# Designing a minibinder for ClpS

The target is ClpS, the adapter protein of the ATP-dependent Clp protease, from an unclassified Rhizobium.

Target sequence: MSDNDIALKPKARSKPKLDRPKLYKVILVNDDFTPREFVIMVLKAVFRMSEETGYRVMLTAHKLGTSVVVVCAKDIAETKAKEAVDFGKEAGFPLMFVTEPEE

Starting binder, 77 residues: DDEEKMREIIKKIIELLENEENIEEIEKLIKELAKYGTNVIEIDPDVPVAIFKPKGKNTVLFIIKIGNEKKSFKVKL

This is the structural model for those sequences.
């Protein structure tokens, strides 16, 4: 939303006129039904992780309930999360990725 | 090596998918891929292919993204 960037805005920097892009986390949510090997496969296919990195992310989600997969622009985060969830849907697993703003 | 062999098989599958009438041959090629177990192969930067062969099952799942569409095949070994 860039309506606040109209030339009439004050020259002083303020919180309403942020120049930094908002970033979003893609978060893997643990579940007890999706096989670990499949989770790692999706992390490799959608997020281009190595086997080792995918294993660590999967294991973090298992231990802590969630794991941050990537931080990126909102549209990219939502697209990647949907792609990953759709892999699970094709296989019949309740695999879940969500997005939320990074603070 | 094994990755190069898998890439060749996947390229044949992609060609057959463009013809739509070669499902039997596609399933045969997926059975060949299953010999390598669960894998992810990227044919092009935006064309990931996933093969999932669960342990102790007589099936393999092949998933490919072409453009905006995902296609999947569940093949009984």
């Amino acid at each position: 939303m860039s309506d606040n960037d109209i030339a009439l805005k004050p020259k002083a920097r303020s919180k309403p006129k942020l120049d930094r892009p908002k970033l979003y986390k893609v978060i893997l949510v643990n579940d007890d039904f999706t096989p670990r090997e499949f989770v790692i496969m999706v992390l490799k296919a959608v997020f281009r992780m190595s086997e080792e990195t995918g294993y660590r992310v999967m294991l973090t989600a298992h231990k802590l309930g969630t794991s941050v997969v990537v931080v990126c622009a909102k549209d990219i985060a939502e697209t990647k999360a949907k792609e990953a969830v759709d892999f699970g849907k094709e296989a019949g697993f309740p695999l879940m990725f969500v997005t939320e703003p990074e603070e | 090596d094994d990755e190069e062999k898998m890439r060749e098989i996947i390229k044949k599958i992609i060609e057959l998918l463009e013809n739509e009438e070669n499902i039997e041959e596609i399933e045969k090629l997926i059975k060949e891929l299953a010999k390598y177990g669960t894998n992810v192969i990227e044919i092009d930067p935006d064309v990931p292919v996933a093969i999932f062969k669960p342990k102790g099952k007589n099936t393999v799942l092949f998933i490919i993204k072409i453009g905006n569409e995902k296609k999947s095949f569940k093949v009984k070994l």

The target's site spans two helical stretches, E37 to A45 and E83 to A91, plus loop residues P35, R48 and F93. All structures and binding effects here come from computation, not experiment.

Each variant is compared with the working design, the best so far. Replacements always refer to the binder.

## Strand 2, strand 4 and their neighbours

Problem: Binder E42 forms a salt bridge with target R48, and F52 rests on target P35, E37, F38 and F93. Describe the change in predicted affinity from E42D+F52H.

Solution: Predicted affinity falls, and no reliable pose emerges. Aspartate's shorter reach or histidine's polarity could be responsible.

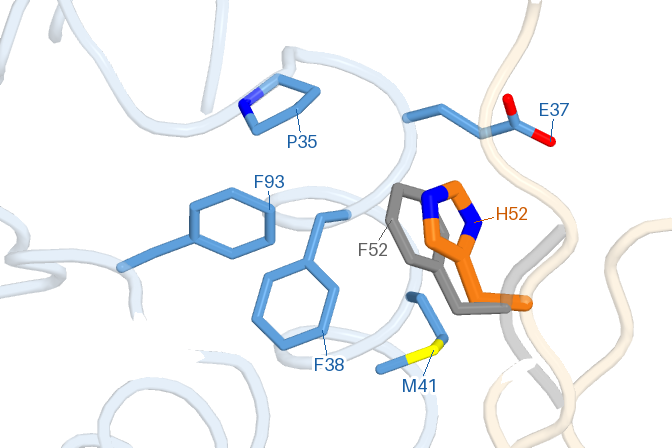
F52H overlaid on the earlier pose near target P35, E37, F38, M41 and F93, with the old side chain gray, the new orange and target residues blue. Here and below, any dashes link polar atoms that lie close in one sampled model; only those that persist from model to model count as bonds in the text.

Problem: Binder K70, on strand 4, lies against target D86 and F87. Does K70E help or harm?

Solution: It harms predicted binding. The pose is uncertain, but glutamate plausibly repels the target's nearby acidic residues.

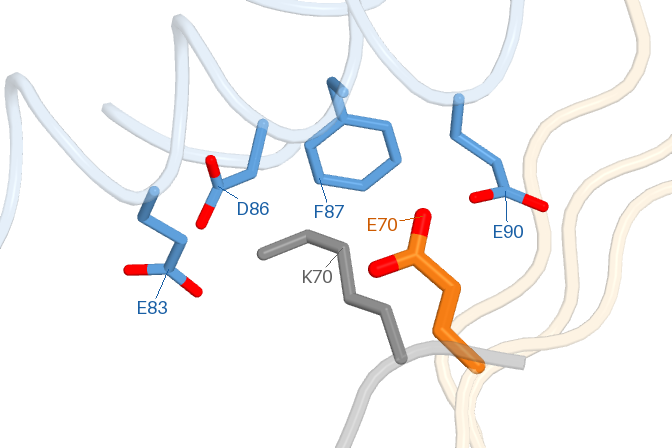
K70E with target E83, D86, F87 and E90.

Problem: Binder loop residue T38 hydrogen-bonds to target E37. Does T38S+K70E leave affinity intact?

Solution: No, predicted affinity drops, again without a dependable pose. K70E is unfavorable alone, so serine's effect is unclear.

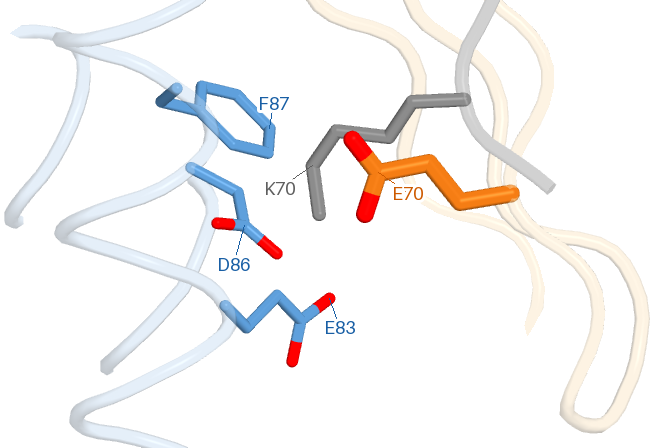
K70E beside target E83, D86 and F87.

Problem: Binder loop residue K53 only grazes target E37. Is K53N+K70R a stronger binder?

Solution: No, it is predicted to bind about as well, though its pose is uncertain. Arginine preserves the charge at 70, which may explain this.

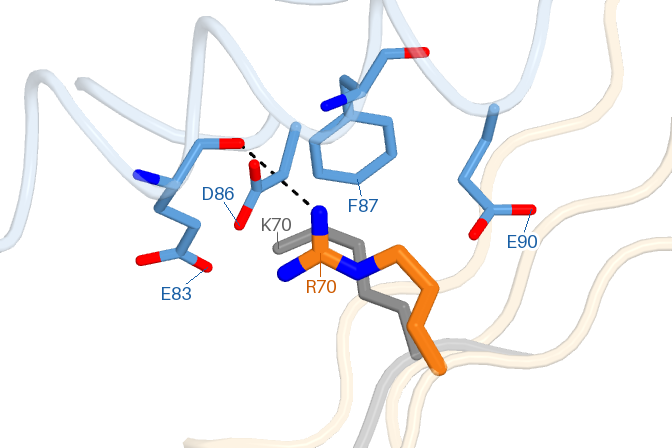
K70R with target E83, D86, F87 and E90.

Problem: On binder strand 2, A50 touches only target M41, next to F52's patch. Does A50I+F52Y leave binding unchanged?

Solution: No, predicted binding rises sharply, and this becomes the working design. I50 reaches target F38, M41, V42, A45 and F87, while Y52 meets E37, F38, M41 and F93. Binder P48 also gains target F87. Isoleucine probably fills hydrophobic space that alanine leaves empty, although neither replacement is tested alone.

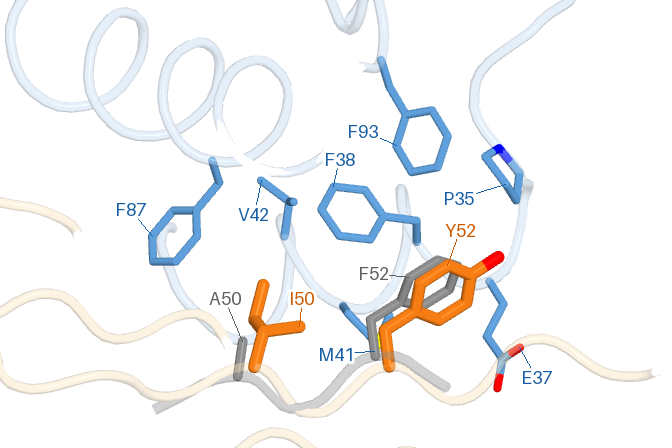
A50I+F52Y among target P35, E37, F38, M41, V42, F87 and F93.

Problem: Binder Y52 sits against target E37, F38, M41 and F93. Describe the effect of Y52L on affinity.

Solution: Predicted affinity falls steeply, with no trustworthy pose. Leucine is hydrophobic too, so a broad aromatic ring seems to matter here.

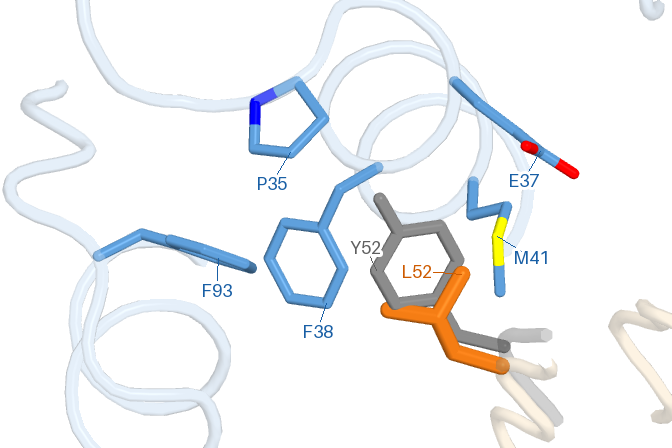
Y52L near target P35, E37, F38, M41 and F93.

## Across the sheet

Problem: On binder strand 1, V40 contacts target M41, K44 and A45, and E42 pairs with target R48. Does V40I+E42L help or harm?

Solution: It harms predicted binding. I40 keeps the same partners, but L42 touches R48 without a salt bridge, a likely cost. Binder P45 gains a backbone hydrogen bond to R48, while I50 loses target V42.

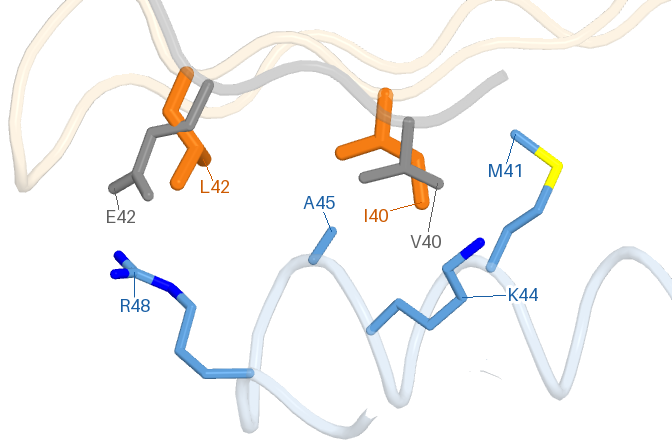
V40I+E42L with target M41, K44, A45 and R48.

Problem: Binder I50 covers the hydrophobic centre, K65 on strand 3 forms a salt bridge with target E83, and K70 touches target D86, F87 and E90. Does I50L+K65M+K70Y leave affinity intact?

Solution: No, predicted affinity drops greatly. L50 misses target V42, M65 loses the salt bridge, and binder V40 loses target K44. These losses may outweigh Y70's new hydrogen bond to the E83 backbone.

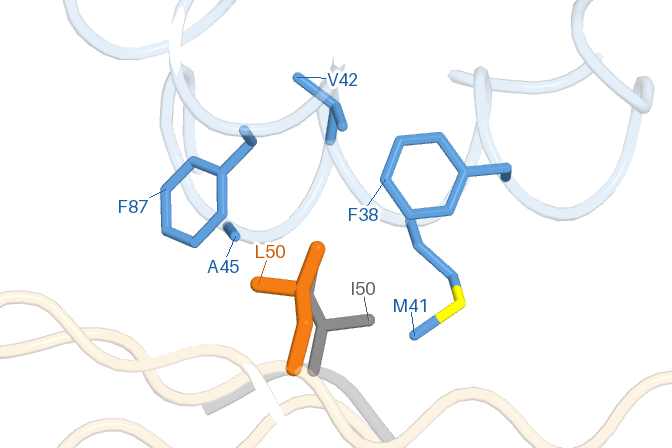
I50L among target F38, M41, V42, A45 and F87.

Problem: Binder V40 and Y52 both touch target M41, while L61 on strand 3 contacts target A91. Is V40E+Y52S+L61E a stronger binder?

Solution: No, it is predicted to be far weaker, and its pose is unresolved. Removing the ring and putting charges against nonpolar surface probably undermine packing.

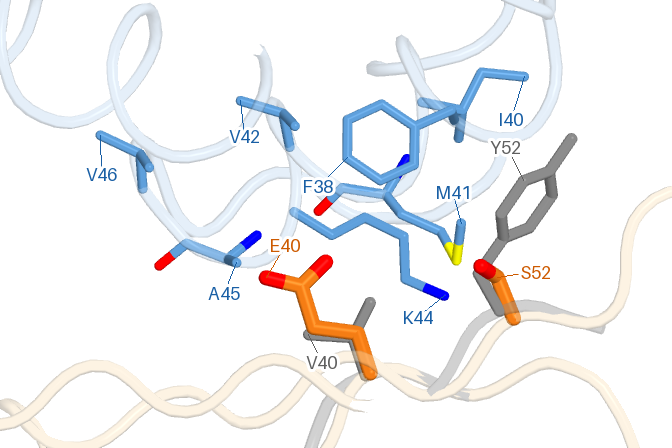
V40E and Y52S overlaid on the earlier pose, near target F38, I40, M41, V42, K44, A45 and V46.

Problem: Binder K70 lies along target D86, F87 and E90. Does K70M leave binding unchanged?

Solution: No, predicted binding rises greatly, and this becomes the working design. M70 has the same partners, so contacts alone do not explain the gain. Methionine may cover F87 without the cost of partly burying a charge.

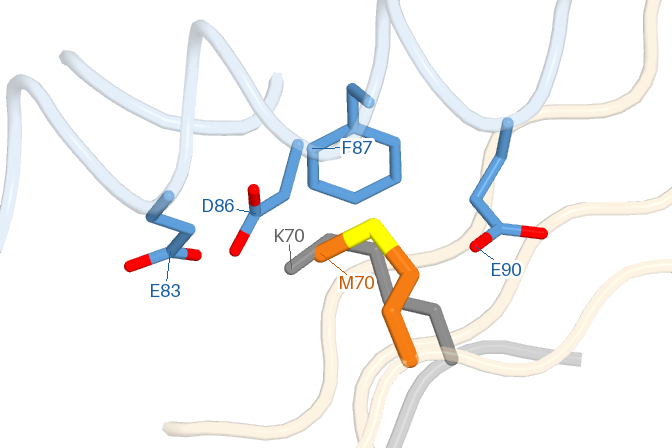
K70M against target E83, D86, F87 and E90.

## The start of strand 2, strand 3 and a loop

Problem: Binder P48 opens strand 2, touching target A45 and F87. Describe the effect of P48V on affinity.

Solution: Predicted affinity holds steady, so proline stays. Valine, also small and nonpolar, keeps both partners. Binder Y52 gains target P35 and K65 gains F87, perhaps offsetting I50's loss of F38.

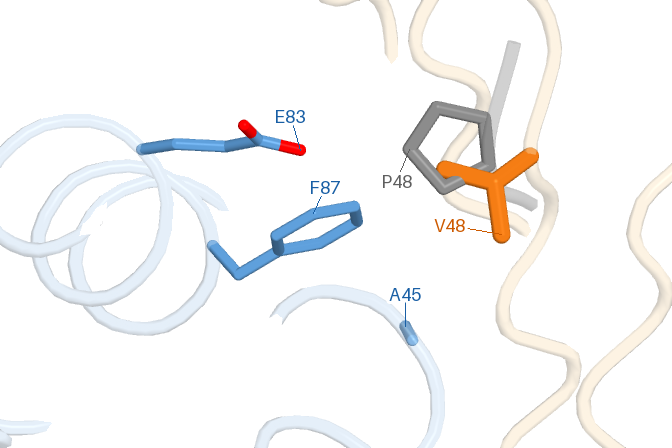
P48V with target A45, E83 and F87.

Problem: Binder I23, in helix 2, has no lasting target contact, while I63 on strand 3 meets target F38, F87 and E90. Does I23E+P48V+I63V help or harm?

Solution: Neither, by prediction, and the working design stays. E23 makes no lasting contact, V48 loses target F87, V63 loses F38, and Y52 loses M41 and F93. Gains may compensate: binder T38 hydrogen-bonds to target E37, Y52 reaches P35, and K65 reaches F87.

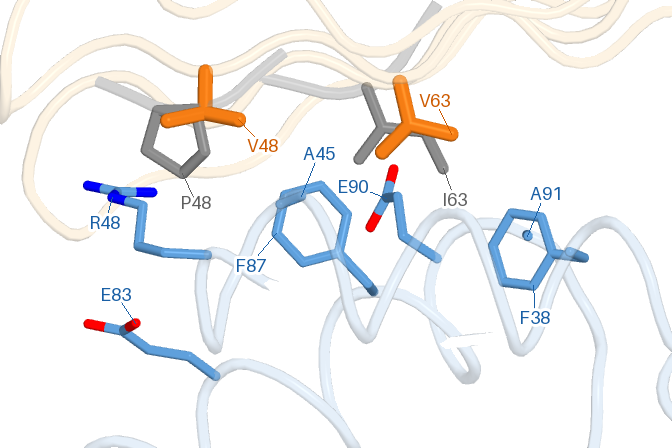
P48V and I63V near target F38, A45, R48, E83, F87, E90 and A91.

Problem: Binder D44, on strand 1, makes no lasting target contact. Does D44N+I63V leave affinity intact?

Solution: No, predicted affinity drops. N44 gains no partner, and the shorter V63 again misses target F38. That gap may contribute, but the previous variant tolerates it, so the cause is unsettled.

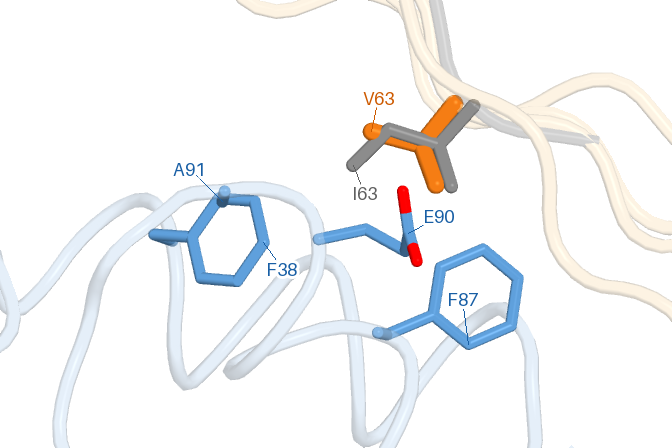
I63V with target F38, F87, E90 and A91.

Problem: Binder L61 touches only target A91. Is L61F a stronger binder?

Solution: No, it is predicted to bind about as well, and leucine stays. The ring still meets only A91, so its extra bulk apparently goes unused.

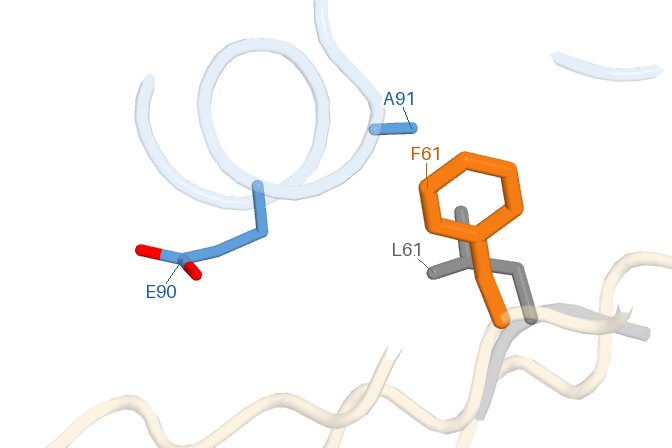
L61F beside target E90 and A91.

Problem: Binder Y52 lies against target F38 and F93, among others, and L61 against A91. Does Y52D+L61V leave binding unchanged?

Solution: No, predicted binding falls sharply. D52 loses target E37 and F93, V61 merely brushes E90 and A91, and binder I50 loses F38. Binder P45's backbone bond to target R48 and I63's contact with A91 are gains. Exchanging a ring for an acid near E37 is probably costly.

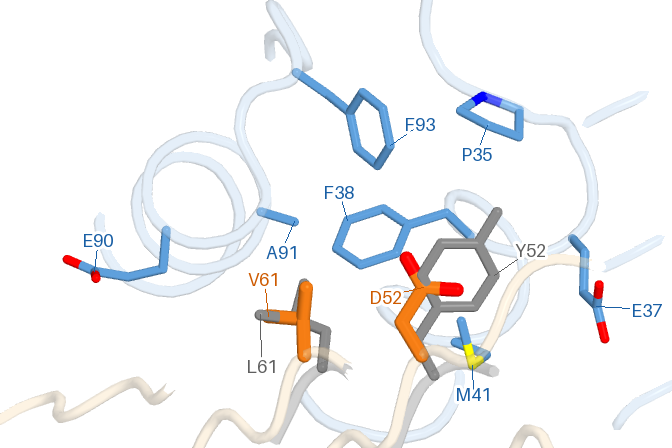
Y52D+L61V near target P35, E37, F38, M41, E90, A91 and F93.

Problem: Binder T38 now touches target M41, T59 on strand 3 has no lasting contact, and L61 meets target A91. Describe the effect of T38N+T59I+L61I on affinity.

Solution: Predicted affinity rises, and this becomes the working design. N38 keeps M41 and adds a hydrogen bond to target E37. I59 makes no lasting contact, I61 keeps A91, and binder I63 now reaches A91 too. The new bond and added packing may both help, but no replacement is isolated.

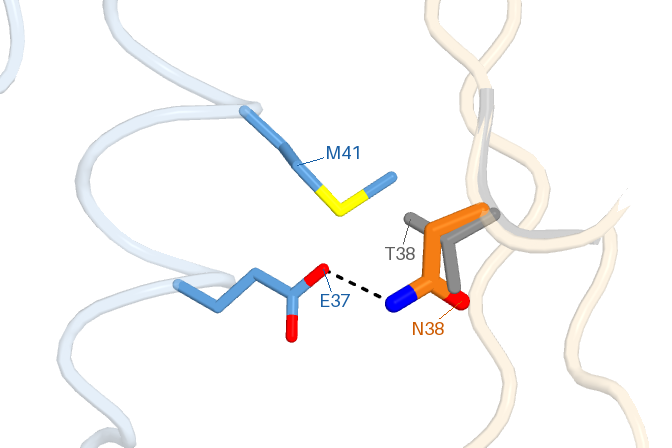
T38N with target E37 and M41.

## What the target wants

The best design carries T38N+A50I+F52Y+T59I+L61I+K70M. It is predicted to bind far better than the start, with a confidently modelled interface.

Final sequence: DDEEKMREIIKKIIELLENEENIEEIEKLIKELAKYGNNVIEIDPDVPVIIYKPKGKNIVIFIIKIGNEMKSFKVKL

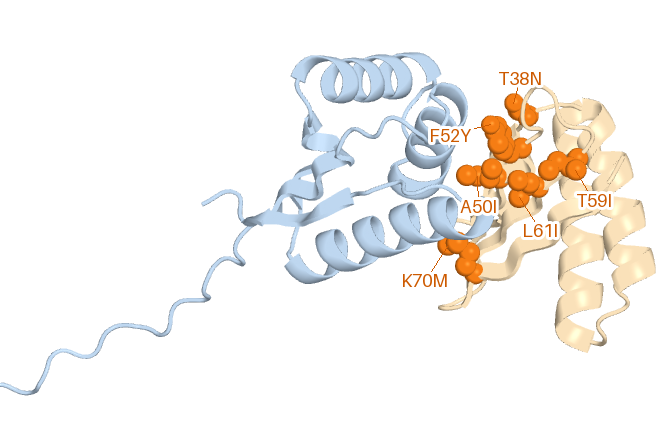
The final complex, with the target pale blue, the binder pale orange and side chains changed from the start as orange spheres.

The predictions favor a hydrophobic sheet face over target F38, M41 and F87. On the binder, that means isoleucine at 50, an aromatic ring at 52 reaching target F93, and methionine at 70, the clearest single gain. Binder V40, I61 and I63 extend the nonpolar face. Position 48 accepts proline or valine, and 61 tolerates a ring.

Around this centre, the favored design has polar partners: binder N38 for target E37, E42 and the P45 backbone for target R48, K65 for target E83, and S72 for target E90. None is tested alone.

The predictions argue against glutamate at binder position 70 and against leucine or small polar residues at 52. With less certainty, they also discourage acids at binder positions 40 and 61 and giving up either salt bridge.